# Editing an antibody Fv against a Planctomycetota RNA-binding protein

Our target was an RNA-binding protein from a Planctomycetota bacterium, or possibly one domain of it. The site took in its N-terminal tail and strand, parts of its helices, and an acidic loop near the C-terminus.

Target sequence: MAGSNEISRRDGLTLAQAVKAAGLAETGGQGKFIIREGQIRVNGVPETKPGAQLKVGDRIAMDGEPEWIVTE

Starting Fv: VH: QVQLVESGGGVVQPGRSLRLSCAASGFDFDDHHMHWVRQTPDRGLEWVAIIGPDDLARFYADSVKGRFTISRDNYKNTLYLQMNSLRAEDTAVYFCARRQFDEFSGAGVLYWGQGTLVTVSS VL: DIQMTQSPSTLSASVGDRVTITCRASQSVDNVRAWYQQKPGKAPKLLIYKASKLATGVPSRFSGSGSGTEFTLTISGLQPDDFVTYYCLQSKSGRTFGQGTKVEIK

Structure prediction before any mutation:
Amino acid sequence: MAGSNEISRRDGLTLAQAVKAAGLAETGGQGKFIIREGQIRVNGVPETKPGAQLKVGDRIAMDGEPEWIVTE
Amino acid sequence: QVQLVESGGGVVQPGRSLRLSCAASGFDFDDHHMHWVRQTPDRGLEWVAIIGPDDLARFYADSVKGRFTISRDNYKNTLYLQMNSLRAEDTAVYFCARRQFDEFSGAGVLYWGQGTLVTVSS
Amino acid sequence: DIQMTQSPSTLSASVGDRVTITCRASQSVDNVRAWYQQKPGKAPKLLIYKASKLATGVPSRFSGSGSGTEFTLTISGLQPDDFVTYYCLQSKSGRTFGQGTKVEIK
Repeated sequence: MAGSNEISRRDGLTLAQAVKAAGLAETGGQGKFIIREGQIRVNGVPETKPGAQLKVGDRIAMDGEPEWIVTE
Repeated sequence: QVQLVESGGGVVQPGRSLRLSCAASGFDFDDHHMHWVRQTPDRGLEWVAIIGPDDLARFYADSVKGRFTISRDNYKNTLYLQMNSLRAEDTAVYFCARRQFDEFSGAGVLYWGQGTLVTVSS
Repeated sequence: DIQMTQSPSTLSASVGDRVTITCRASQSVDNVRAWYQQKPGKAPKLLIYKASKLATGVPSRFSGSGSGTEFTLTISGLQPDDFVTYYCLQSKSGRTFGQGTKVEIK
């Protein structure tokens, strides 16, 4: 019954794109800002580079928000 | 004023299909993640499916994966749930929903439709 | 998957009482948790999100507290409209509701 929150990598996916796609930020600019501040964790570790490339299986988290997993 | 109006529910036999619709108004539909949540007769709430505005982000409950498809038409401001291979356990009231955004929040879904009843029985 | 256990299933109380409803999760959901109220025949209504934040228009007699593995909704000073059903939700990994607590008038 739980399911999982998924973001498709498709042709490639940056952290900034994933944050926007997951609805963790309202705008692309806000998304880059919260990433640079260290508010976004990838696999439990803060990632501050909006351009970081994500891989299938990566987990994206923000305090107070649902966790998302990158898929194909 | 945000409004969400579900339609398409009804009584169907197991194995059949139904398509639910949710007409949205009072907000910029194509900027928001949209949700389906169902409630079974024994009062179980279950988050069924979510779709992001650009179709990259999706969620399906394990119980419906492979049978249900969430989709949206941003031109018509309409959310859909295609329900195939229906089973008795899919009998529920289906709610269309949208989250309320507050700053950096994990806000739950605040805006709900009235629900549409789906009954799957012989 | 995260298992959720909500207790009690039914709670009898009087107007003015302070009541507490508990959810336990099989692993920590951090603050990615919420509480909903549902009146018969109506859609659920968000009460508490991000563990302890009140949703817009929710009276301050409702509060959320606890940990990511054991957390509570407290209603201080029950009112007639509060004798309805309450659900917890975790959304850290997937989305799981508790089974509900019906608050009944004694």

Every structure and binding effect you will meet here was computed, and none was measured. Binder residues are labelled VH or VL and numbered sequentially along each chain. A script chose the edits, and each variant was built on and compared with the template, the best design up to that point.

## 1. VL K92D

We began in CDR-L3, where VL Lys92 shared a backbone hydrogen bond with target Glu67. Predicted binding was far weaker, and the variant had no reliable pose. Aspartate could in principle have made the same backbone bond, so the likelier trouble was a negative charge beside an acidic loop.

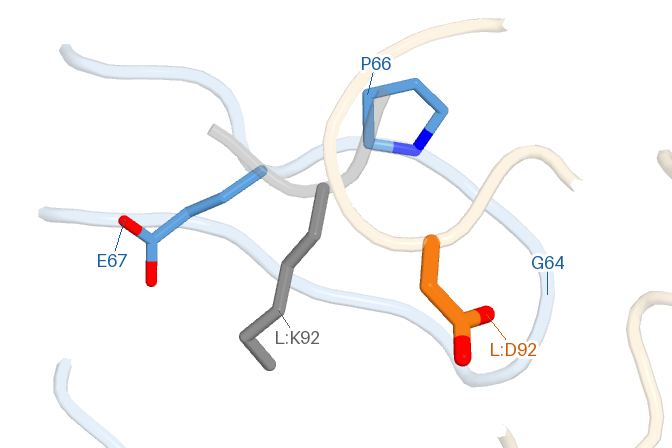
VL K92D near target Gly64, Pro66 and Glu67, with the old side chain gray, the new one orange and target residues blue. Only one of the repeated predictions is pictured each time, with dashes for its possible hydrogen bonds; a bond that most other predictions lack is treated as absent in the text.

## 2. VL K50L/S91L/G94L

VL Lys50 rested against target Gly64. VL Ser91 grazed target Asn5, Pro66 and Glu67, while VL Gly94 skimmed the target's tail from Ala2 to Asn5. This variant ranked far worse and could not be placed with confidence. Leucine may have crowded the small CDR-L3 positions, though the edits cannot be separated.

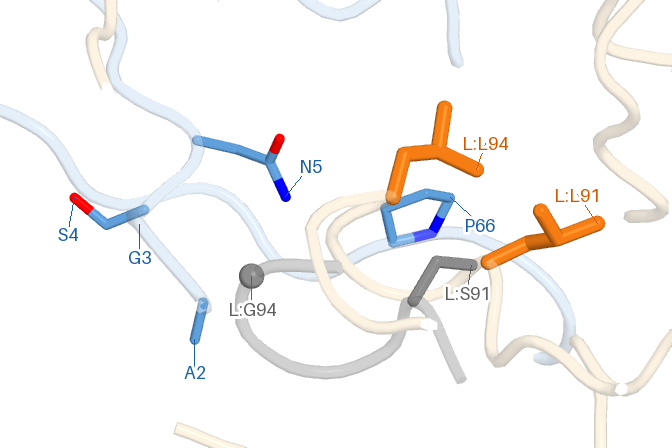
VL G94L and S91L, laid onto the template's pose, near target Ala2 to Asn5 and Pro66.

## 3. VH F104N, VL S91L/G94S

VH Phe104 lay against target Gln30 and Ile34, and the same lightly touching VL Ser91 and Gly94 changed with it. The result came out behind in the prediction, with an uncertain pose. Losing the ring's contact or enlarging the CDR-L3 residues could each have contributed.

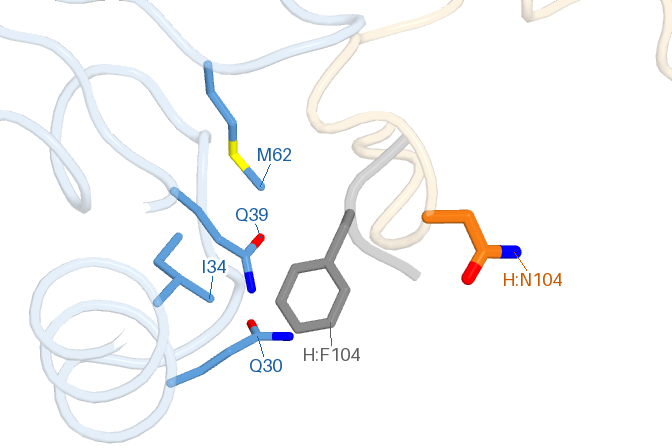
VH F104N, laid onto the template's pose, near target Gln30, Ile34, Gln39 and Met62.

## 4. VH G106D, VL K50L/G94F

VH Gly106 used its backbone to hydrogen-bond with target Gly64 and Glu65. VL Lys50 met that same loop, and VL Gly94 bordered the tail. In silico, the combination underperformed badly and found no dependable pose. Adding an acid and removing a lysine probably suited the acidic loop poorly, and either glycine may have lacked room for a side chain.

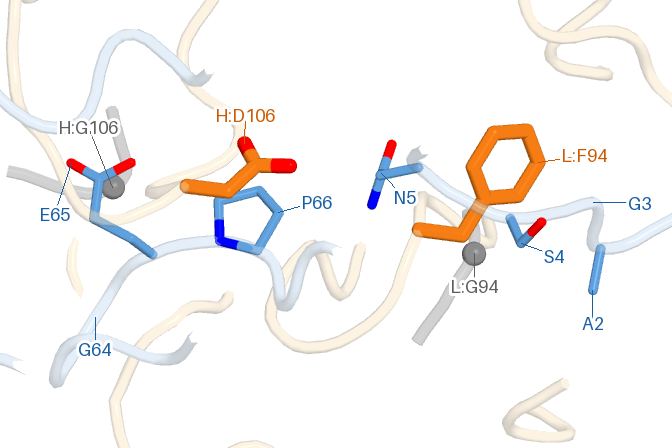
VH G106D and VL G94F, laid onto the template's pose, near target Ala2 to Asn5 and Gly64 to Pro66.

## 5. VH F101A/F104I, VL K50Y

VH Phe101 contacted target Gly23 and Glu26, VH Phe104 covered Gln30 and Ile34, and VL Lys50 met Gly64. The variant ranked about level, so the template stayed.

VH Ala101 had no lasting contact, and VH Ile104 leaned on target Glu65. VL Tyr50 touched target Gly64 and hydrogen-bonded to Glu65, which lost its salt bridge to VH Arg99. Gains and losses may have cancelled.

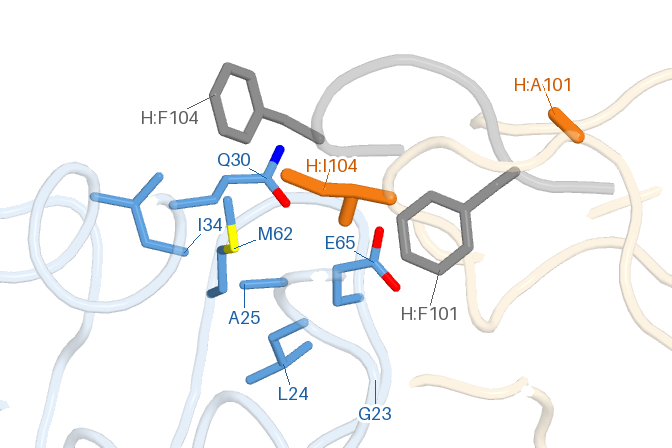
VH F104I and F101A near target Gly23 to Ala25, Gln30, Ile34, Met62 and Glu65.

## 6. VH R58K

In CDR-H2, VH Arg58 paired its backbone with that of target Glu6. Predicted binding was essentially unchanged, and the edit was not kept. Lysine preserved the bond and the charge, which plausibly explains the tie, although contacts to target Gln30, Glu65 and Glu67 dropped away elsewhere.

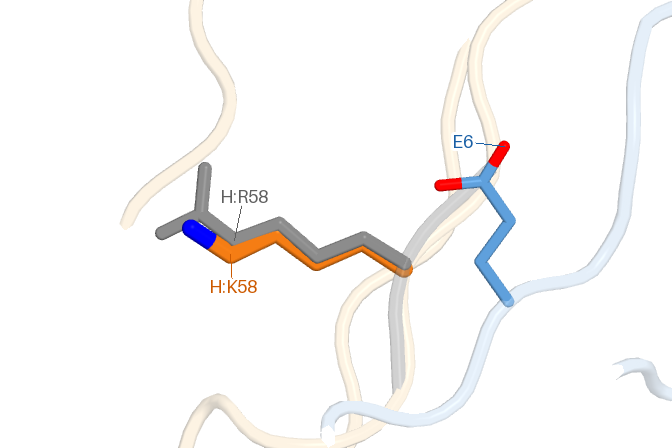
VH R58K beside target Glu6.

## 7. VH S105F, VL V32L/K50R

All of these faced the target's acidic loop: VH Ser105 brushed Gly64 and Glu65, VL Val32 sat against Gly64 through Pro66, and VL Lys50 met Gly64. The prediction put this variant far behind, without a trustworthy pose. Every replacement was larger, so together they may have overfilled the space.

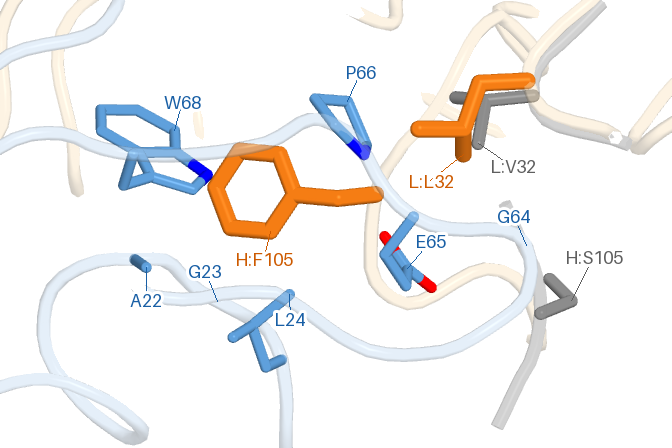
VH S105F and VL V32L, laid onto the template's pose, near target Ala22 to Leu24, Gly64 to Pro66 and Trp68.

## 8. VH F59N/F104Y, VL S91F

VH Phe59 lay along the target's tail from Ala2 to Asn5. VH Phe104 touched target Gln30 and Ile34, and VL Ser91 sat at the edge of Asn5, Pro66 and Glu67. The variant ranked much worse, and its placement was unresolved. Asparagine may have been too small to support the tail, but the other edits remain suspects.

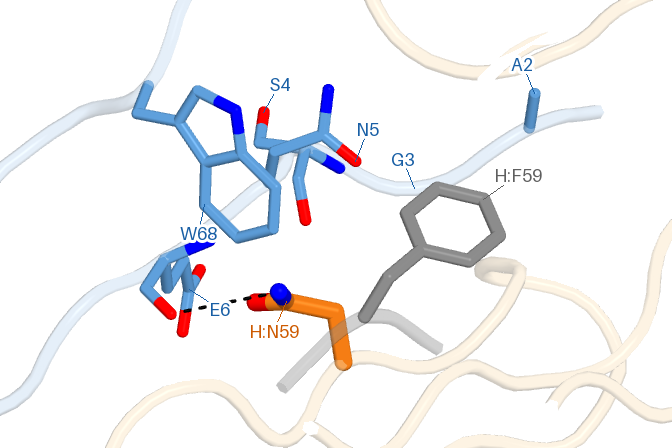
VH F59N near target Ala2 to Glu6 and Trp68.

## 9. VH D55Q/A57I, VL K50R

The backbone of VH Asp55 hydrogen-bonded to target Arg10, VH Ala57 nestled against Trp68, and VL Lys50 again met Gly64. Predicted binding weakened sharply, and no convincing pose emerged. Isoleucine could have been too bulky beside the tryptophan, and glutamine gave up a negative charge near the arginine. Neither idea was tested alone.

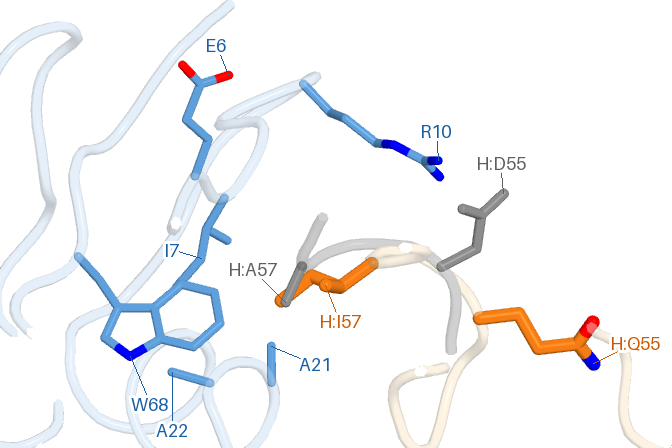
VH A57I and D55Q near target Glu6, Ile7, Arg10, Ala21, Ala22 and Trp68.

## 10. VH L56I/G106D, VL G94L

VH Leu56 made a backbone bond with target Ser8 and contacted Arg10 and Ala21. The glycines, VH Gly106 and VL Gly94, adjoined the acidic loop and the tail respectively. This set underperformed heavily in silico, leaving the pose in doubt. Both glycine edits had appeared in earlier losing variants, so we could not assign blame to the isoleucine.

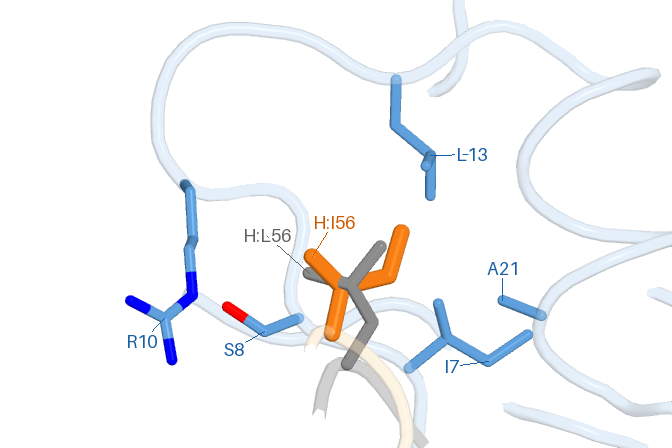
VH L56I near target Ile7, Ser8, Arg10, Leu13 and Ala21.

## 11. VH I50T/G106K, VL N31Y

VH Ile50 just reached target Asn5, and VH Gly106 bonded to the acidic loop. VL Asn31 hydrogen-bonded to target Asp63 and the Gly64 backbone. The variant fell far behind in the prediction and lacked a credible pose. Both charges at VH 106 had now accompanied large losses, hinting at a problem of space or backbone shape, though other edits were always present.

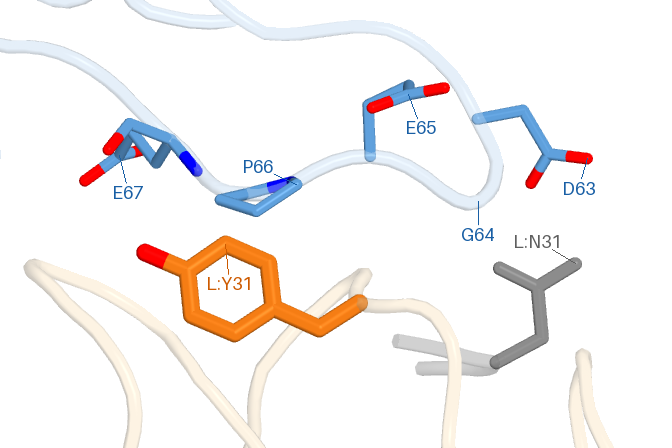
VL N31Y, laid onto the template's pose, near target Asp63 to Glu67.

## 12. VH H33Q/E103F/F104G

VH His33 hydrogen-bonded to the backbone of target Ala21 and touched Ala22. VH Glu103 had no regular partner, while VH Phe104 covered target Gln30 and Ile34. This variant ranked better and became the template.

VH Gln33 now bonded to the backbone of target Ala22. VH Phe103 took over the Gln30 and Ile34 patch and added Phe33, leaving VH Gly104 free. VH Arg99 gained a bond to the target's Gly23 backbone, although the bonds from VH Gly106 to Glu65 and VL Lys92 to Glu67 disappeared. Moving the ring along by one position may have fitted that largely hydrophobic patch better, but no edit can claim the gain alone.

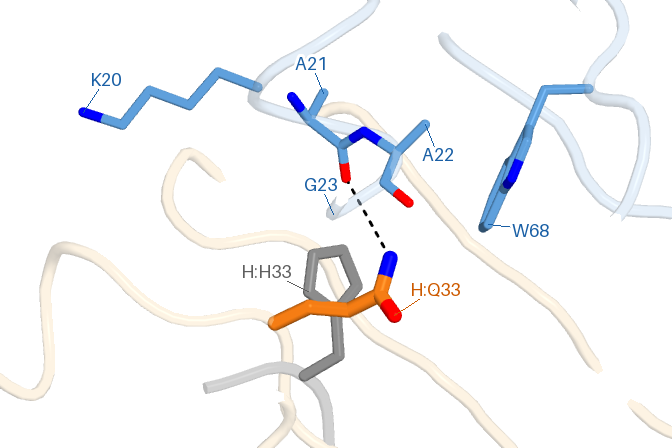
VH H33Q near target Lys20 to Gly23 and Trp68.

## 13. VL V32N

In the new template, VL Val32 rested on target Gly64 and Glu65. With this edit, predicted binding was weaker. Asparagine hydrogen-bonded to both backbones, but VL Asn31 lost its bond to target Asp63, and VL Arg95 lost its bond to Asn5. The new polar contacts apparently came at the expense of existing ones.

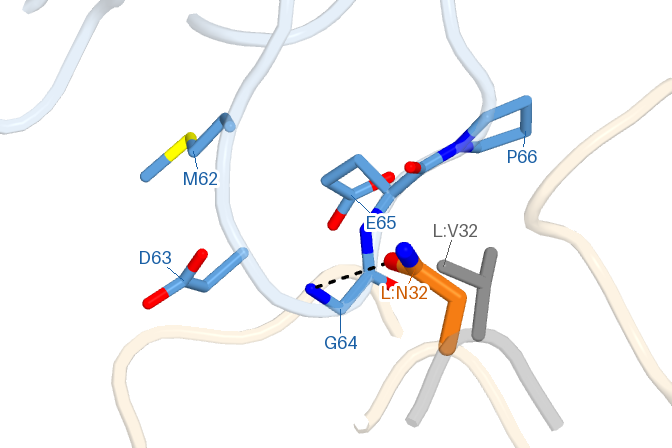
VL V32N near target Met62 to Pro66.

## 14. VH G104R

VH Gly104 had no persistent contact with the target. The arginine variant outperformed the template by a wide margin in silico and replaced it.

VH Arg104 made no lasting contact either, so direct binding does not explain the result. Elsewhere, VH Pro53 reached target Lys20, VH Phe101 reached Glu65, and VL Lys50 reached Asp63, while VH Ser63 let go of Met1. Replacing glycine may have steadied CDR-H3, or the positive charge may have complemented the acidic surface from a distance.

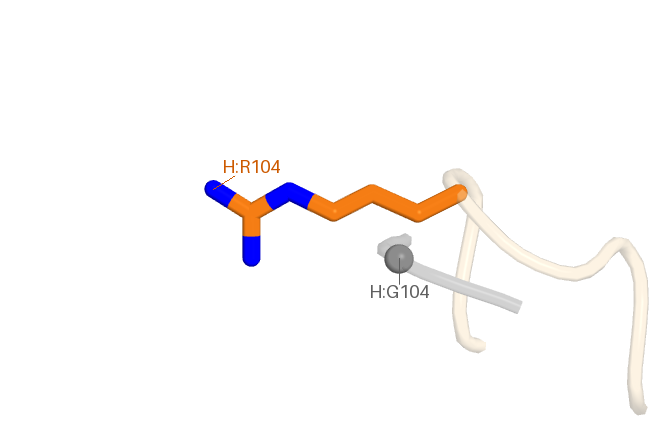
VH G104R, with no target residue close enough to be drawn.

## 15. VH L110G, VL V32N/G94Q

VH Leu110 had no regular target contact, VL Val32 lay against target Gly64 through Pro66, and VL Gly94 grazed Ala2 and Gly3. Together the edits ranked far worse.

VL Asn32 bonded to the target's Gly64 backbone, VL Gln94 bonded to Gly3 and Asn5, and VH Gly110 stayed out of contact. Meanwhile, CDR-H1 lost its salt bridge to target Lys20, its contact with Glu26 and its bond to Ala21. The VL changes may have shifted the fit, or the glycine may have loosened CDR-H3.

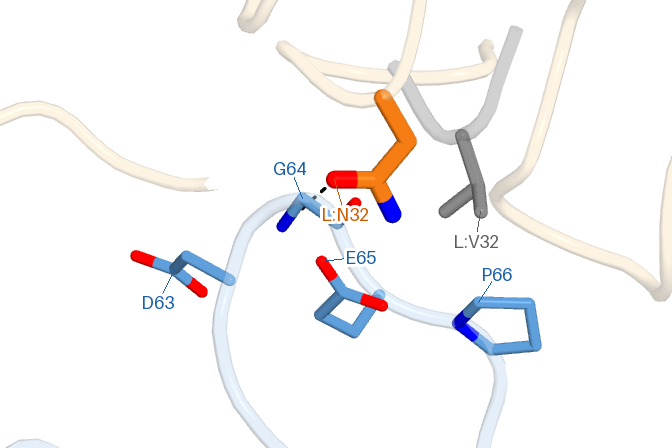
VL V32N near target Asp63 to Pro66.

## 16. VH D31N

VH Asp31 formed a salt bridge with target Lys20. The prediction came out about even, and the template was retained. Asparagine still hydrogen-bonded to the lysine, suggesting that a neutral polar partner was enough.

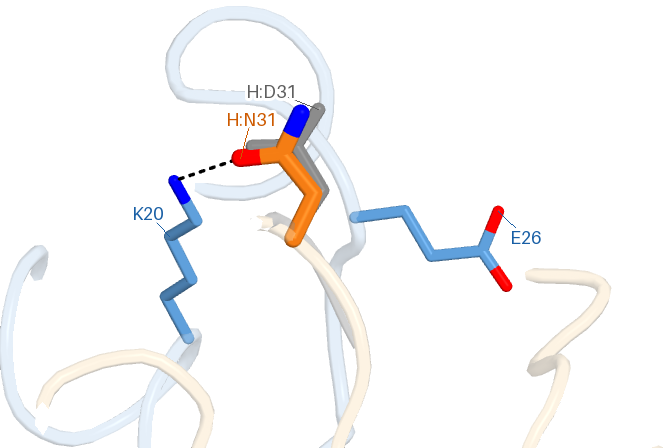
VH D31N near target Lys20 and Glu26.

## What the predictions favor

The best design was variant 14, carrying VH H33Q/E103F/F104R relative to the start. It ranked far better than the starting Fv, and its predicted interface was confident.

Final Fv: VH: QVQLVESGGGVVQPGRSLRLSCAASGFDFDDHQMHWVRQTPDRGLEWVAIIGPDDLARFYADSVKGRFTISRDNYKNTLYLQMNSLRAEDTAVYFCARRQFDFRSGAGVLYWGQGTLVTVSS VL: DIQMTQSPSTLSASVGDRVTITCRASQSVDNVRAWYQQKPGKAPKLLIYKASKLATGVPSRFSGSGSGTEFTLTISGLQPDDFVTYYCLQSKSGRTFGQGTKVEIK

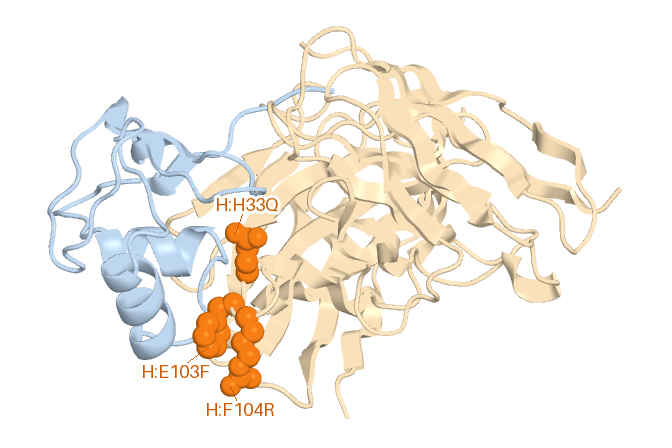
The final complex, with the target pale blue, the binder pale orange and side chains that differ from the start as orange spheres.

So what does this target want? Along its N-terminal segment, the predictions favor backbone pairing from VH Leu56 and Arg58, where lysine also served at 58. The modelled interface adds an aromatic VH Phe59 against the tail and a small VH Ala57 beside target Trp68.

At the helices, they favor a hydrogen-bonding VH 31 for target Lys20, VH Gln33 for the Ala21 and Ala22 backbones, and VH Phe103 against Gln30 and Phe33. Around the acidic loop, they favor positive partners, VH Arg99 for Glu65 and VL Lys50 for Asp63, with a compact, nonpolar VL Val32. The clearest single gain was arginine over glycine at VH 104, despite its lack of steady target contact.

The predictions argue against aspartate at VL 92 and asparagine at VL 32. They also discourage enlarging VL Ser91, VL Gly94 or VH Gly106, although that evidence came only from combined edits.